# A nanobody against a bacterial HigA antidote protein

The target is a bacterial addiction module antidote protein of the HigA family.

Target sequence: MDIYNPCHPGEILREEYLKPLGLSVTEAALKLGITRKTLSAIINERSGISPVMALKPAKAFNTTPDLWTGMQSQYDLWQAKQTTKLDDVQIMYG

Starting nanobody (both chains numbered sequentially): QVQLVESGGGLVQVGGSLRLSCVVSGSDFRLQLIGWYRQAPGKRREMVADILGSRYIRYAGSVKGRFTISRDNAKKTSYLQMNNVKPEDTGVYYCRLESARSYWGQGTQVTVSS

Backbone model:
């Protein structure tokens, strides 16, 4: 799958879940069982979502944990592609 | 209980356009990932596009720039606008609603003719 400039998972949590549901950061953090500081770091895109963290919105919003870990992985891969040179890597197939 | 019904498939000429629809019933549609997949004869089912909300939108490289996925939460419907179709776009198109478990429609056939 080619994903161009994917969203940070924190943007999706903030914009597609918290805002439409009318949840403050304080309310959401309480219901997710995490600190307000932890949630703020994620939704302000300062921290990613770990596999352990991914279980929490998955339960809260009836998603798979794979949705959240997948978003994080695609974001990280895209960021790596923007800054990583592969000139020293040789093709070993074909 | 959860049902997905695709429609809009059919015969389309190379370079033409077609719009597929997927109507979902029996679920809380708004917060769920909805996607389109396709399966050509003799090939594995592959992801074409998926969408969560208004900001999380993904496309397979083979359709990027030609297909557009969208959703209408009030109608619990996802659309796949297929433009500039190619012979390799031929196949059965399925919609998928993903929550803690996946739900699939029965598919709609798209055939691209020259």
């Amino acid at each position: 799958m080619d994903i161009y400039n994917p969203c940070h998972p924190g943007e999706i949590l903030r914009e597609e879940y918290l805002k439409p549901l009318g949840l403050s950061v304080t309310e959401a953090a309480l219901k997710l069982g995490i600190t307000r500081k932890t949630l703020s770091a994620i939704i302000n895109e300062r921290s990613g979502i770990s596999p352990v963290m991914a279980l929490k919105p998955a339960k809260a919003f009836n998603t798979t944990p794979d949705l959240w870990t997948g978003m994080q992985s695609q974001y990280d891969l895209w960021q790596a592609k923007q800054t990583t040179k592969l000139d020293d890597v040789q093709i070993m197939y074909g | 209980q959860v049902q997905l019904v695709e429609s809009g498939g059919g015969l389309v000429q190379v370079g033409g356009s077609l719009r597929l629809s997927c109507v979902v019933s029996g679920s809380d549609f708004r917060l769920q990932l909805i996607g389109w997949y396709r399966q050509a004869p003799g090939k594995r089912r592959e992801m074409v596009a998926d969408i969560l909300g208004s900001r999380y939108i993904r496309y397979a490289g083979s359709v990027k720039g030609r297909f557009t996925i969208s959703r209408d939460n009030a109608k619990k419907t996802s659309y796949l606008q297929m433009n500039n179709v190619k012979p390799e776009d031929t196949g059965v198109y399925y919609c998928r609603l993903e929550s803690a478990r996946s739900y699939w429609g029965q598919g709609t056939q798209v055939t691209v003719s020259s």

Every structure and binding outcome described here was computed, not measured.

## Round 1

The nanobody's CDR2 received Y56S, replacing a tyrosine that lay against the target's helical residues I12, L67 and M71. Predicted binding was far weaker than for the starting design, which remained the template. The model could no longer place the nanobody reliably, probably because serine is too small and polar to cover that hydrophobic patch.

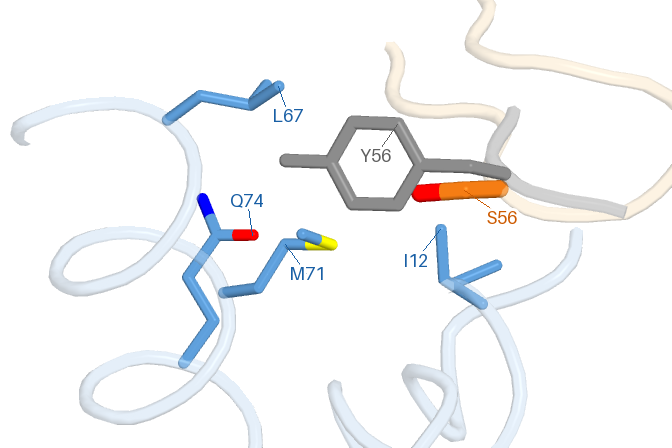
Y56S near target I12, L67, M71 and Q74, with the old side chain gray, the new one orange and target residues blue. Dashes in these pictures mark polar contacts in a single prediction; the description keeps to bonds found in a majority of the models.

## Round 2

R30L in CDR1 accompanied E98D in CDR3. R30 had touched target P20 and hydrogen-bonded to the backbone of target E16, while E98 rested on target T64.

The pair was predicted to boost binding and became the template. L30 made no lasting contact, but D98 hydrogen-bonded to both the side chain and backbone of target T64. Binder S99 added hydrogen bonds to target N62 and T64, and binder L33 took over contact with target L67 from L52 and Y56. The shorter acid may have fitted this polar loop more closely, though it was not tested alone.

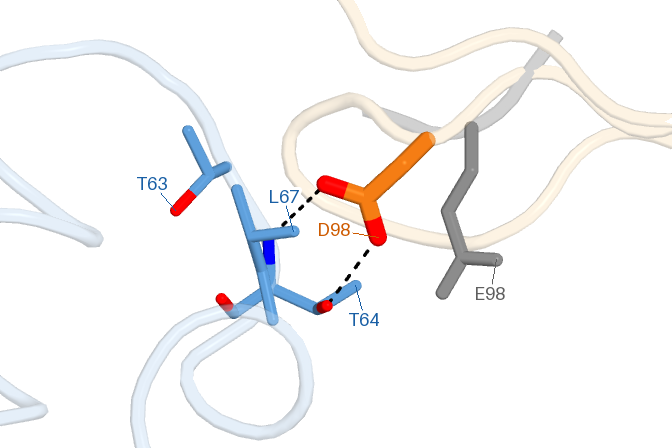
E98D beside target T63, T64 and L67.

## Round 3

D98E and A100S changed the CDR3 residues that hydrogen-bonded to target T64 and N62, respectively. This variant was far inferior by the score and was dropped. E98 still touched T64 but lacked the hydrogen bonds. S100 gained a side-chain bond to N62, while binder S99 lost its own. These losses may have outweighed the gain.

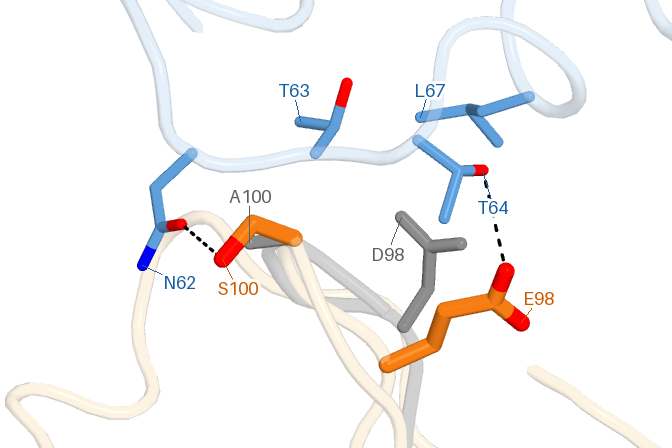
D98E and A100S with target N62, T63, T64 and L67.

## Round 4

This round combined Q32L, D98H, S99D and A100Y. Binder Q32 had only grazed target N62, whereas the three CDR3 residues hydrogen-bonded to target N62 or T64. By the model, the variant was much less likely to bind, and the template stood. No dependable pose emerged. Added bulk and altered charge could have disrupted pairing with the target loop, but no single replacement could be blamed.

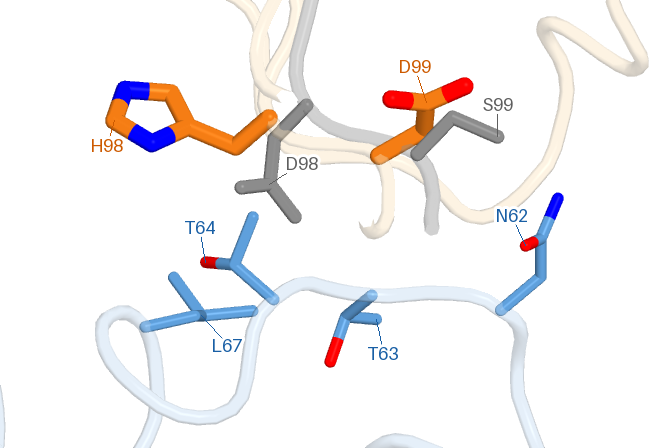
D98H and S99D near target N62, T63, T64 and L67.

## Round 5

The replacements were L33M, Y56W, R58F and Y59M. On the target, L33 had contacted L67, Y56 had covered I12 and M71, R58 had met I3, and Y59 had brushed D2 and I3.

The variant underperformed in silico and was set aside. M33 kept its contact, W56 spread across target C7, E11, I12, E15 and E16, and F58 reached target P6, I12 and M71. M59 paired with the backbone of target Y4, but binder A100 lost its bond to target N62. The broader interface was no better, for reasons the contacts left unclear.

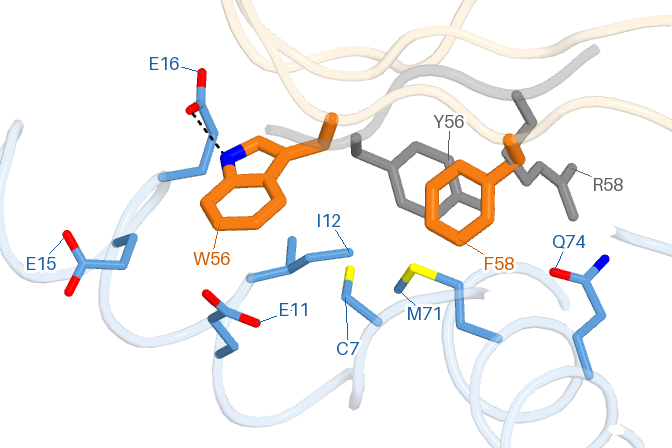
Y56W and R58F among target C7, E11, I12, E15, E16, M71 and Q74.

## Round 6

G53P replaced a CDR2 glycine at the edge of target E16, and D98A replaced the aspartate bonded to target T64. Together they were predicted to diminish binding sharply, so neither was kept. P53 remained peripheral, A98 had no stable partner, and binder L31 and L52 stopped packing against target Y17. Alanine's lack of a polar side chain and proline's constraint on the backbone may both have mattered.

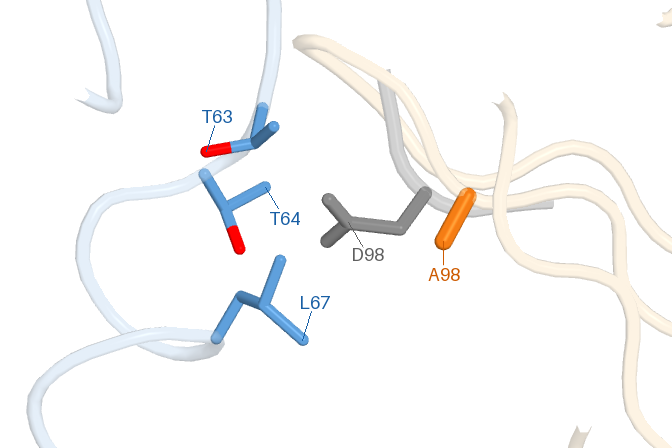
D98A opposite target T63, T64 and L67.

## Round 7

Y59F and R96L altered two marginal positions: Y59 skimmed target D2 and I3, and R96 skimmed target T64. Predicted binding was weaker, leaving the template unchanged. Neither new residue made a substantial contact, and the untouched binder D98 lost its hold on T64. Perhaps R96 had helped orient that aspartate, an indirect role that a nearby positive charge can play.

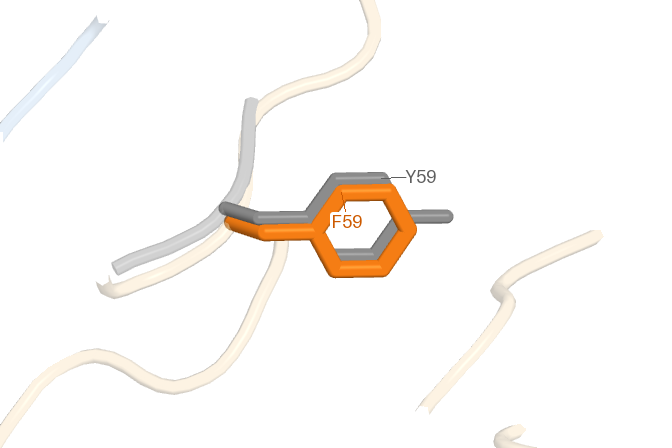
Y59F, with no target residue close enough to be drawn.

## Round 8

L31W, L33P, R55L and D98E were introduced together. L31 had touched target Y17 and L21, and L33 target L67. R55 had lain along target E11, E15 and E16, forming salt bridges with E11 and E15, while D98 bonded to target T64.

The combination outperformed the template in silico and took its place. W31 kept the backbone hydrogen bond to target Y17 and extended its packing to P20, while P33 still met L67. L55 exchanged the salt bridges for packing against target C7, E11, I12 and E15. Binder Q32 gained a hydrogen bond to the backbone of target F61. E98 and S99 lost their hydrogen bonds to the target, so better nonpolar packing plausibly compensated for a looser CDR3.

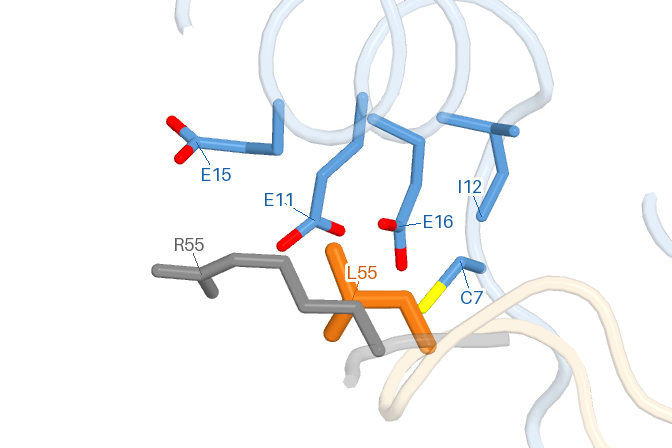
R55L against target C7, E11, I12, E15 and E16.

## Round 9

Y56R was tested alone, at a tyrosine that now rested on target L67 and M71. The result was far inferior by the score and was discarded. R56 formed salt bridges with target E11 and E16, but the pose shifted, and binder W31 and Q32 lost their contacts with target Y17 and F61. As with serine, the likely problem was losing the ring that covered the hydrophobic patch.

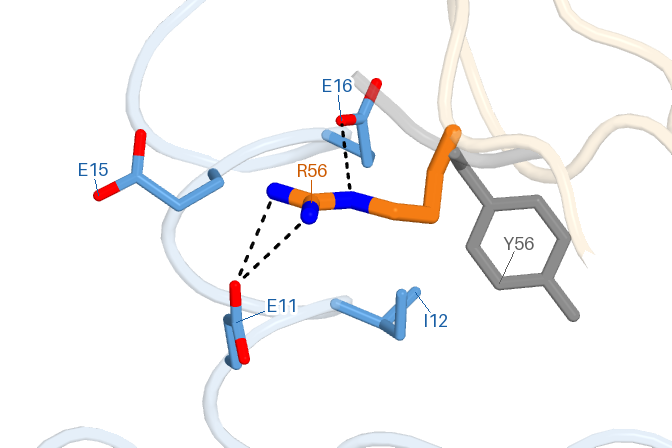
Y56R near target E11, I12, E15 and E16, with the old binder laid onto the new pose.

## Round 10

Next came Q32T, S54H, L55R and A100S. Q32 had bonded to target F61, the backbones of S54 and L55 to target E16, and A100 to target N62. L55 also covered target C7, E11, I12 and E15.

Predicted binding fell steeply, and the template was retained. In a shifted pose, H54 reached target P20, but R55 kept only its backbone bond, and T32 and S100 lost their predecessors' hydrogen bonds. Binder W31 left target Y17, and P33 left target L67. The damage seemed to be spread across the CDR loops.

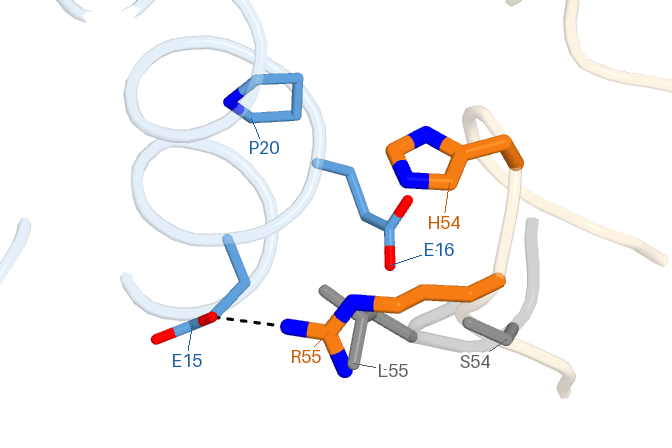
L55R and S54H near target E15, E16 and P20, with the old binder laid onto the new pose.

## Round 11

L55R alone restored the starting arginine in place of the leucine lying on target C7, E11, I12 and E15. The model rated this variant much less likely to bind, and leucine stayed. R55 recovered the salt bridges with E11 and E15, but left C7 and I12 and approached the like-charged target R14. Despite the nearby acids, this spot apparently rewarded nonpolar packing over charge pairing. That also suggested R55L had contributed to the gain in round 8.

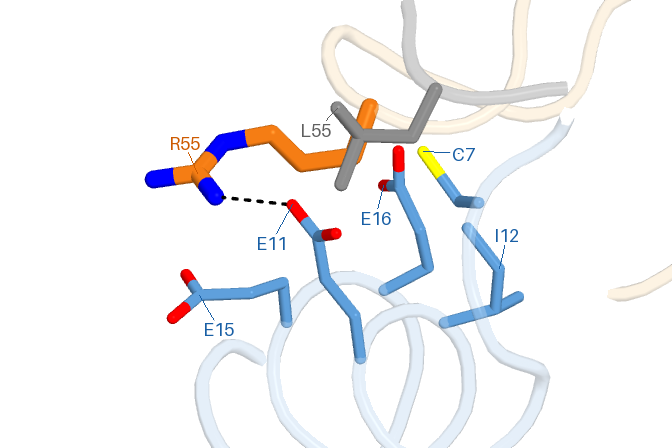
L55R facing target C7, E11, I12, E15 and E16.

## Round 12

This variant carried L52D, S54A, I57P and S99D. L52 had leaned on target E16 and Y17, and the backbone of S54 bonded to E16. I57 had no regular partner, and S99 only skirted the target's N62–T64 loop. The set underperformed badly in silico and was rejected. No credible pose was found. Placing an acid beside target E16 and a proline within CDR2 were both plausible causes.

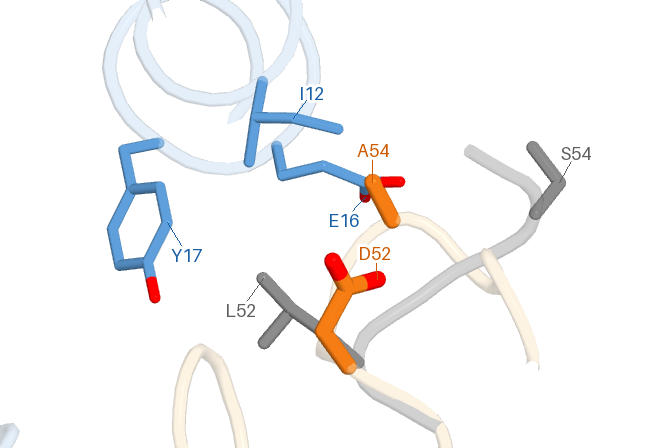
L52D and S54A near target I12, E16 and Y17, with the variant laid onto the template's pose.

## Round 13

L55G changed the leucine covering target C7 and I12, while S99E changed a serine in light contact with the target's N62–T64 loop. Predicted binding was far weaker, and the template held. The model settled on no reliable arrangement. Glycine would remove the side-chain packing and loosen CDR2, although the new acid could have shared responsibility.

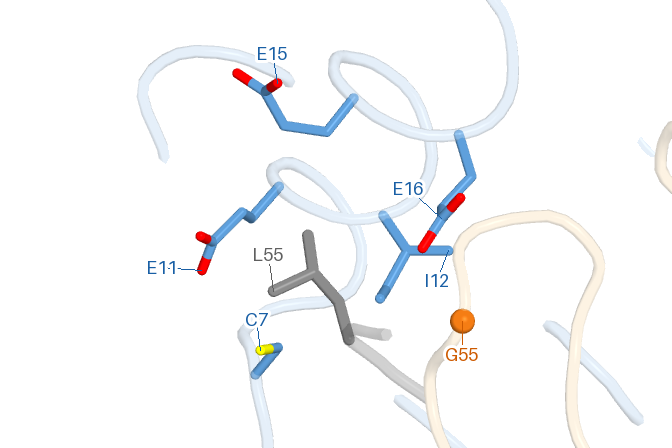
L55G near target C7, E11, I12, E15 and E16, with the variant laid onto the template's pose.

## Round 14

S54I and L55F enlarged the neighbours whose backbones bonded to target E16, with L55 also fitting against target C7 and I12. The pair was predicted to diminish binding greatly and was not adopted. The pose became uncertain. Both new residues were hydrophobic, so their size or shape may have prevented the close approach those backbone bonds needed.

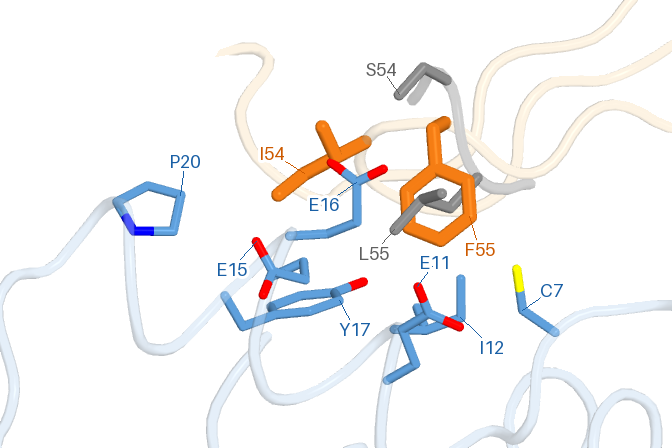
L55F and S54I near target C7, E11, I12, E15, E16, Y17 and P20, with the variant laid onto the template's pose.

## Round 15

L55W alone put tryptophan where leucine had nestled among target C7, E11, I12 and E15. By the score it was far inferior, and the template remained. The model gave no trustworthy pose. Hydrophobicity was evidently insufficient here, and the large, rigid ring probably exceeded the available space.

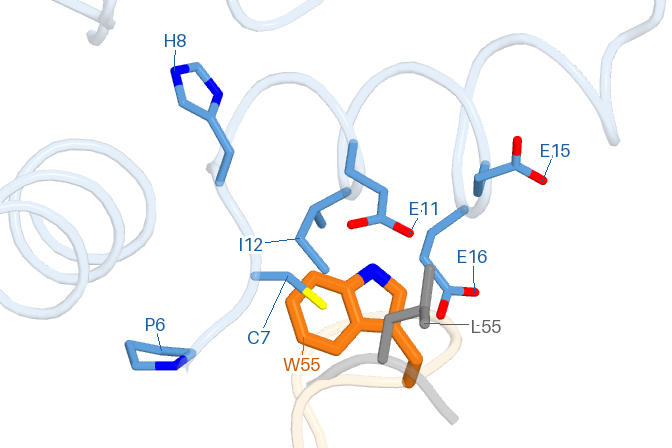
L55W near target P6, C7, H8, E11, I12, E15 and E16, with the variant laid onto the template's pose.

## Round 16

CDR2 received L52G, S54L, L55A and R58V. On the target, L52 had contacted E16 and Y17, S54 had bonded to E16, L55 had covered the surface around C7 and I12, and R58 had touched I3. The variant was much less likely to bind, by the model, and went no further. It could not be docked with confidence, plausibly because shortening several side chains removed too much packing.

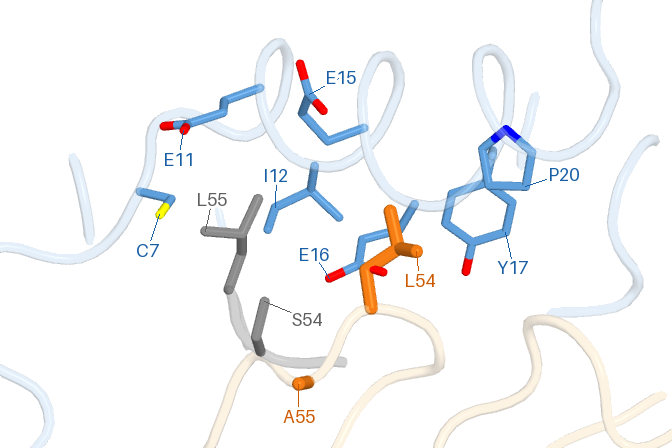
L55A and S54L near target C7, E11, I12, E15, E16, Y17 and P20, with the variant laid onto the template's pose.

## Round 17

L30R returned the starting arginine to a CDR1 position where leucine had no persistent target contact. This design was superior by the score and became the template. R30 only brushed target P20, so direct contacts did not explain the improvement. A charged side chain may simply have suited this apparently exposed position better.

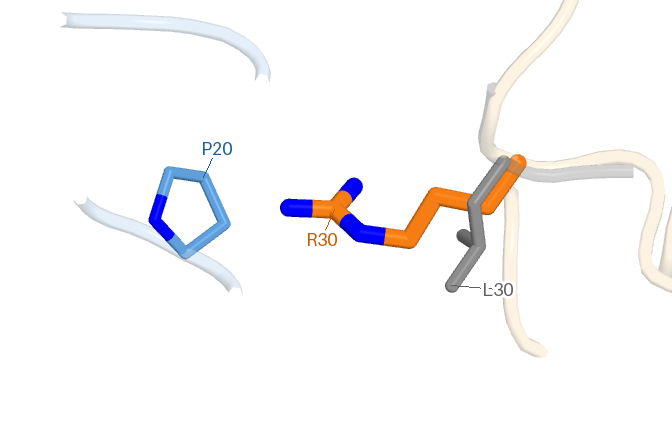
L30R beside target P20.

## Round 18

A100T replaced the CDR3 alanine that packed against target N62 and paired with its backbone. Predicted binding was weaker, so alanine was kept. T100 only grazed target N62 and T64, and binder L55 lost contact with target C7. New hydrogen bonds elsewhere, including one from binder E98 to target T64, did not compensate. The branched side chain may have hindered close backbone pairing.

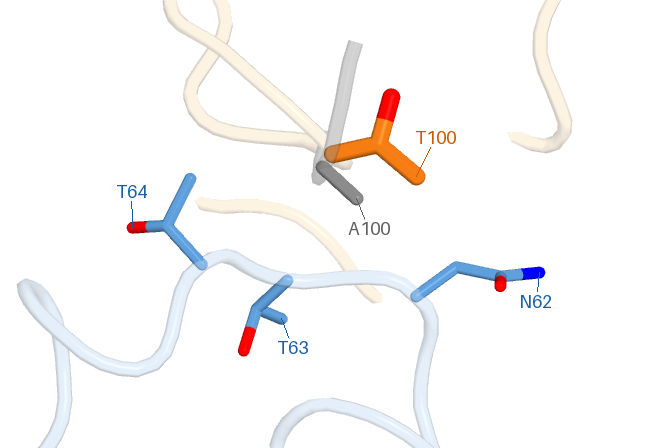
A100T next to target N62, T63 and T64.

## Round 19

L52W and Y59R changed a leucine lying on target E16 and Y17 and a tyrosine barely reaching target M1. The variant underperformed by a wide margin in silico and was not kept. W52 reached across target I12, Y17, L67, W68 and M71, while R59 stayed peripheral. Binder Y56 lost target L67, and L55 lost target C7. The tryptophan may have crowded out neighbours that already fitted well, though it was not tested separately.

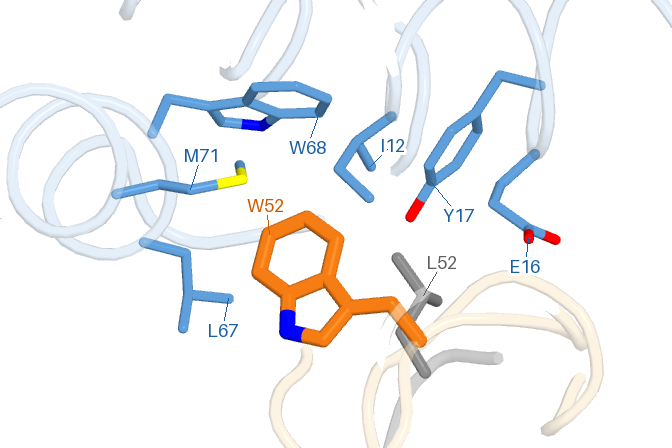
L52W among target I12, E16, Y17, L67, W68 and M71.

## The resulting design

The best design overall came from round 17: QVQLVESGGGLVQVGGSLRLSCVVSGSDFRWQPIGWYRQAPGKRREMVADILGSLYIRYAGSVKGRFTISRDNAKKTSYLQMNNVKPEDTGVYYCRLESARSYWGQGTQVTVSS

Its predicted binding was far stronger than that of the starting nanobody, and its interface was modelled with confidence. With positions 30 and 98 back at their original residues, it differed only by L31W, L33P and R55L.

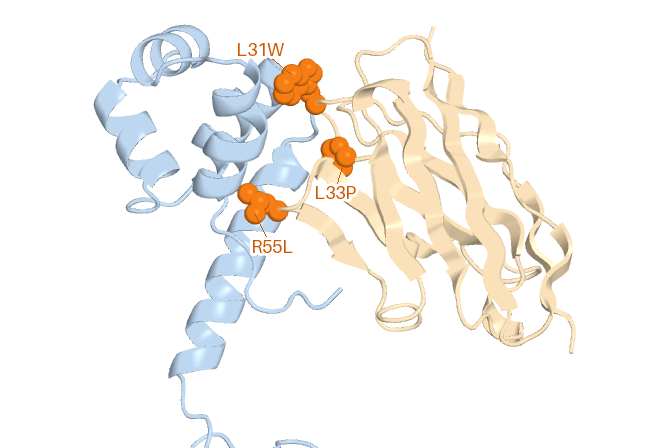
The whole final complex, with the target pale blue, the binder pale orange and side chains that differ from the start as orange spheres.

## What the target wants from a binder

The predictions favored well-fitted nonpolar packing supported by backbone hydrogen bonds. The clearest preferences were in CDR2: tyrosine at binder position 56 over target L67 and M71, and leucine at 55 against target C7, E11 and E15. Beside them, L52 lay on target E16 and Y17, and the backbones of S54 and L55 bonded to E16. Binder M47 and R58 covered the target's N-terminus.

In CDR1, the favored design placed W31 over target Y17, P20 and L21, P33 on target L67, and Q32 at the backbone of target F61, although none of these was tested alone. Arginine was preferred to leucine at 30. In CDR3, a small alanine at 100 suited backbone pairing with target N62, while the hydrogen bonds from D98 proved dispensable once other positions had changed.

The predictions argued against serine or arginine at 56, arginine or tryptophan at 55, and threonine at 100. Acids at 99 and replacements at 52 or 54 also fared poorly, but only alongside other changes. Above all, they did not favor extra salt bridges or bulk at the expense of a snug fit.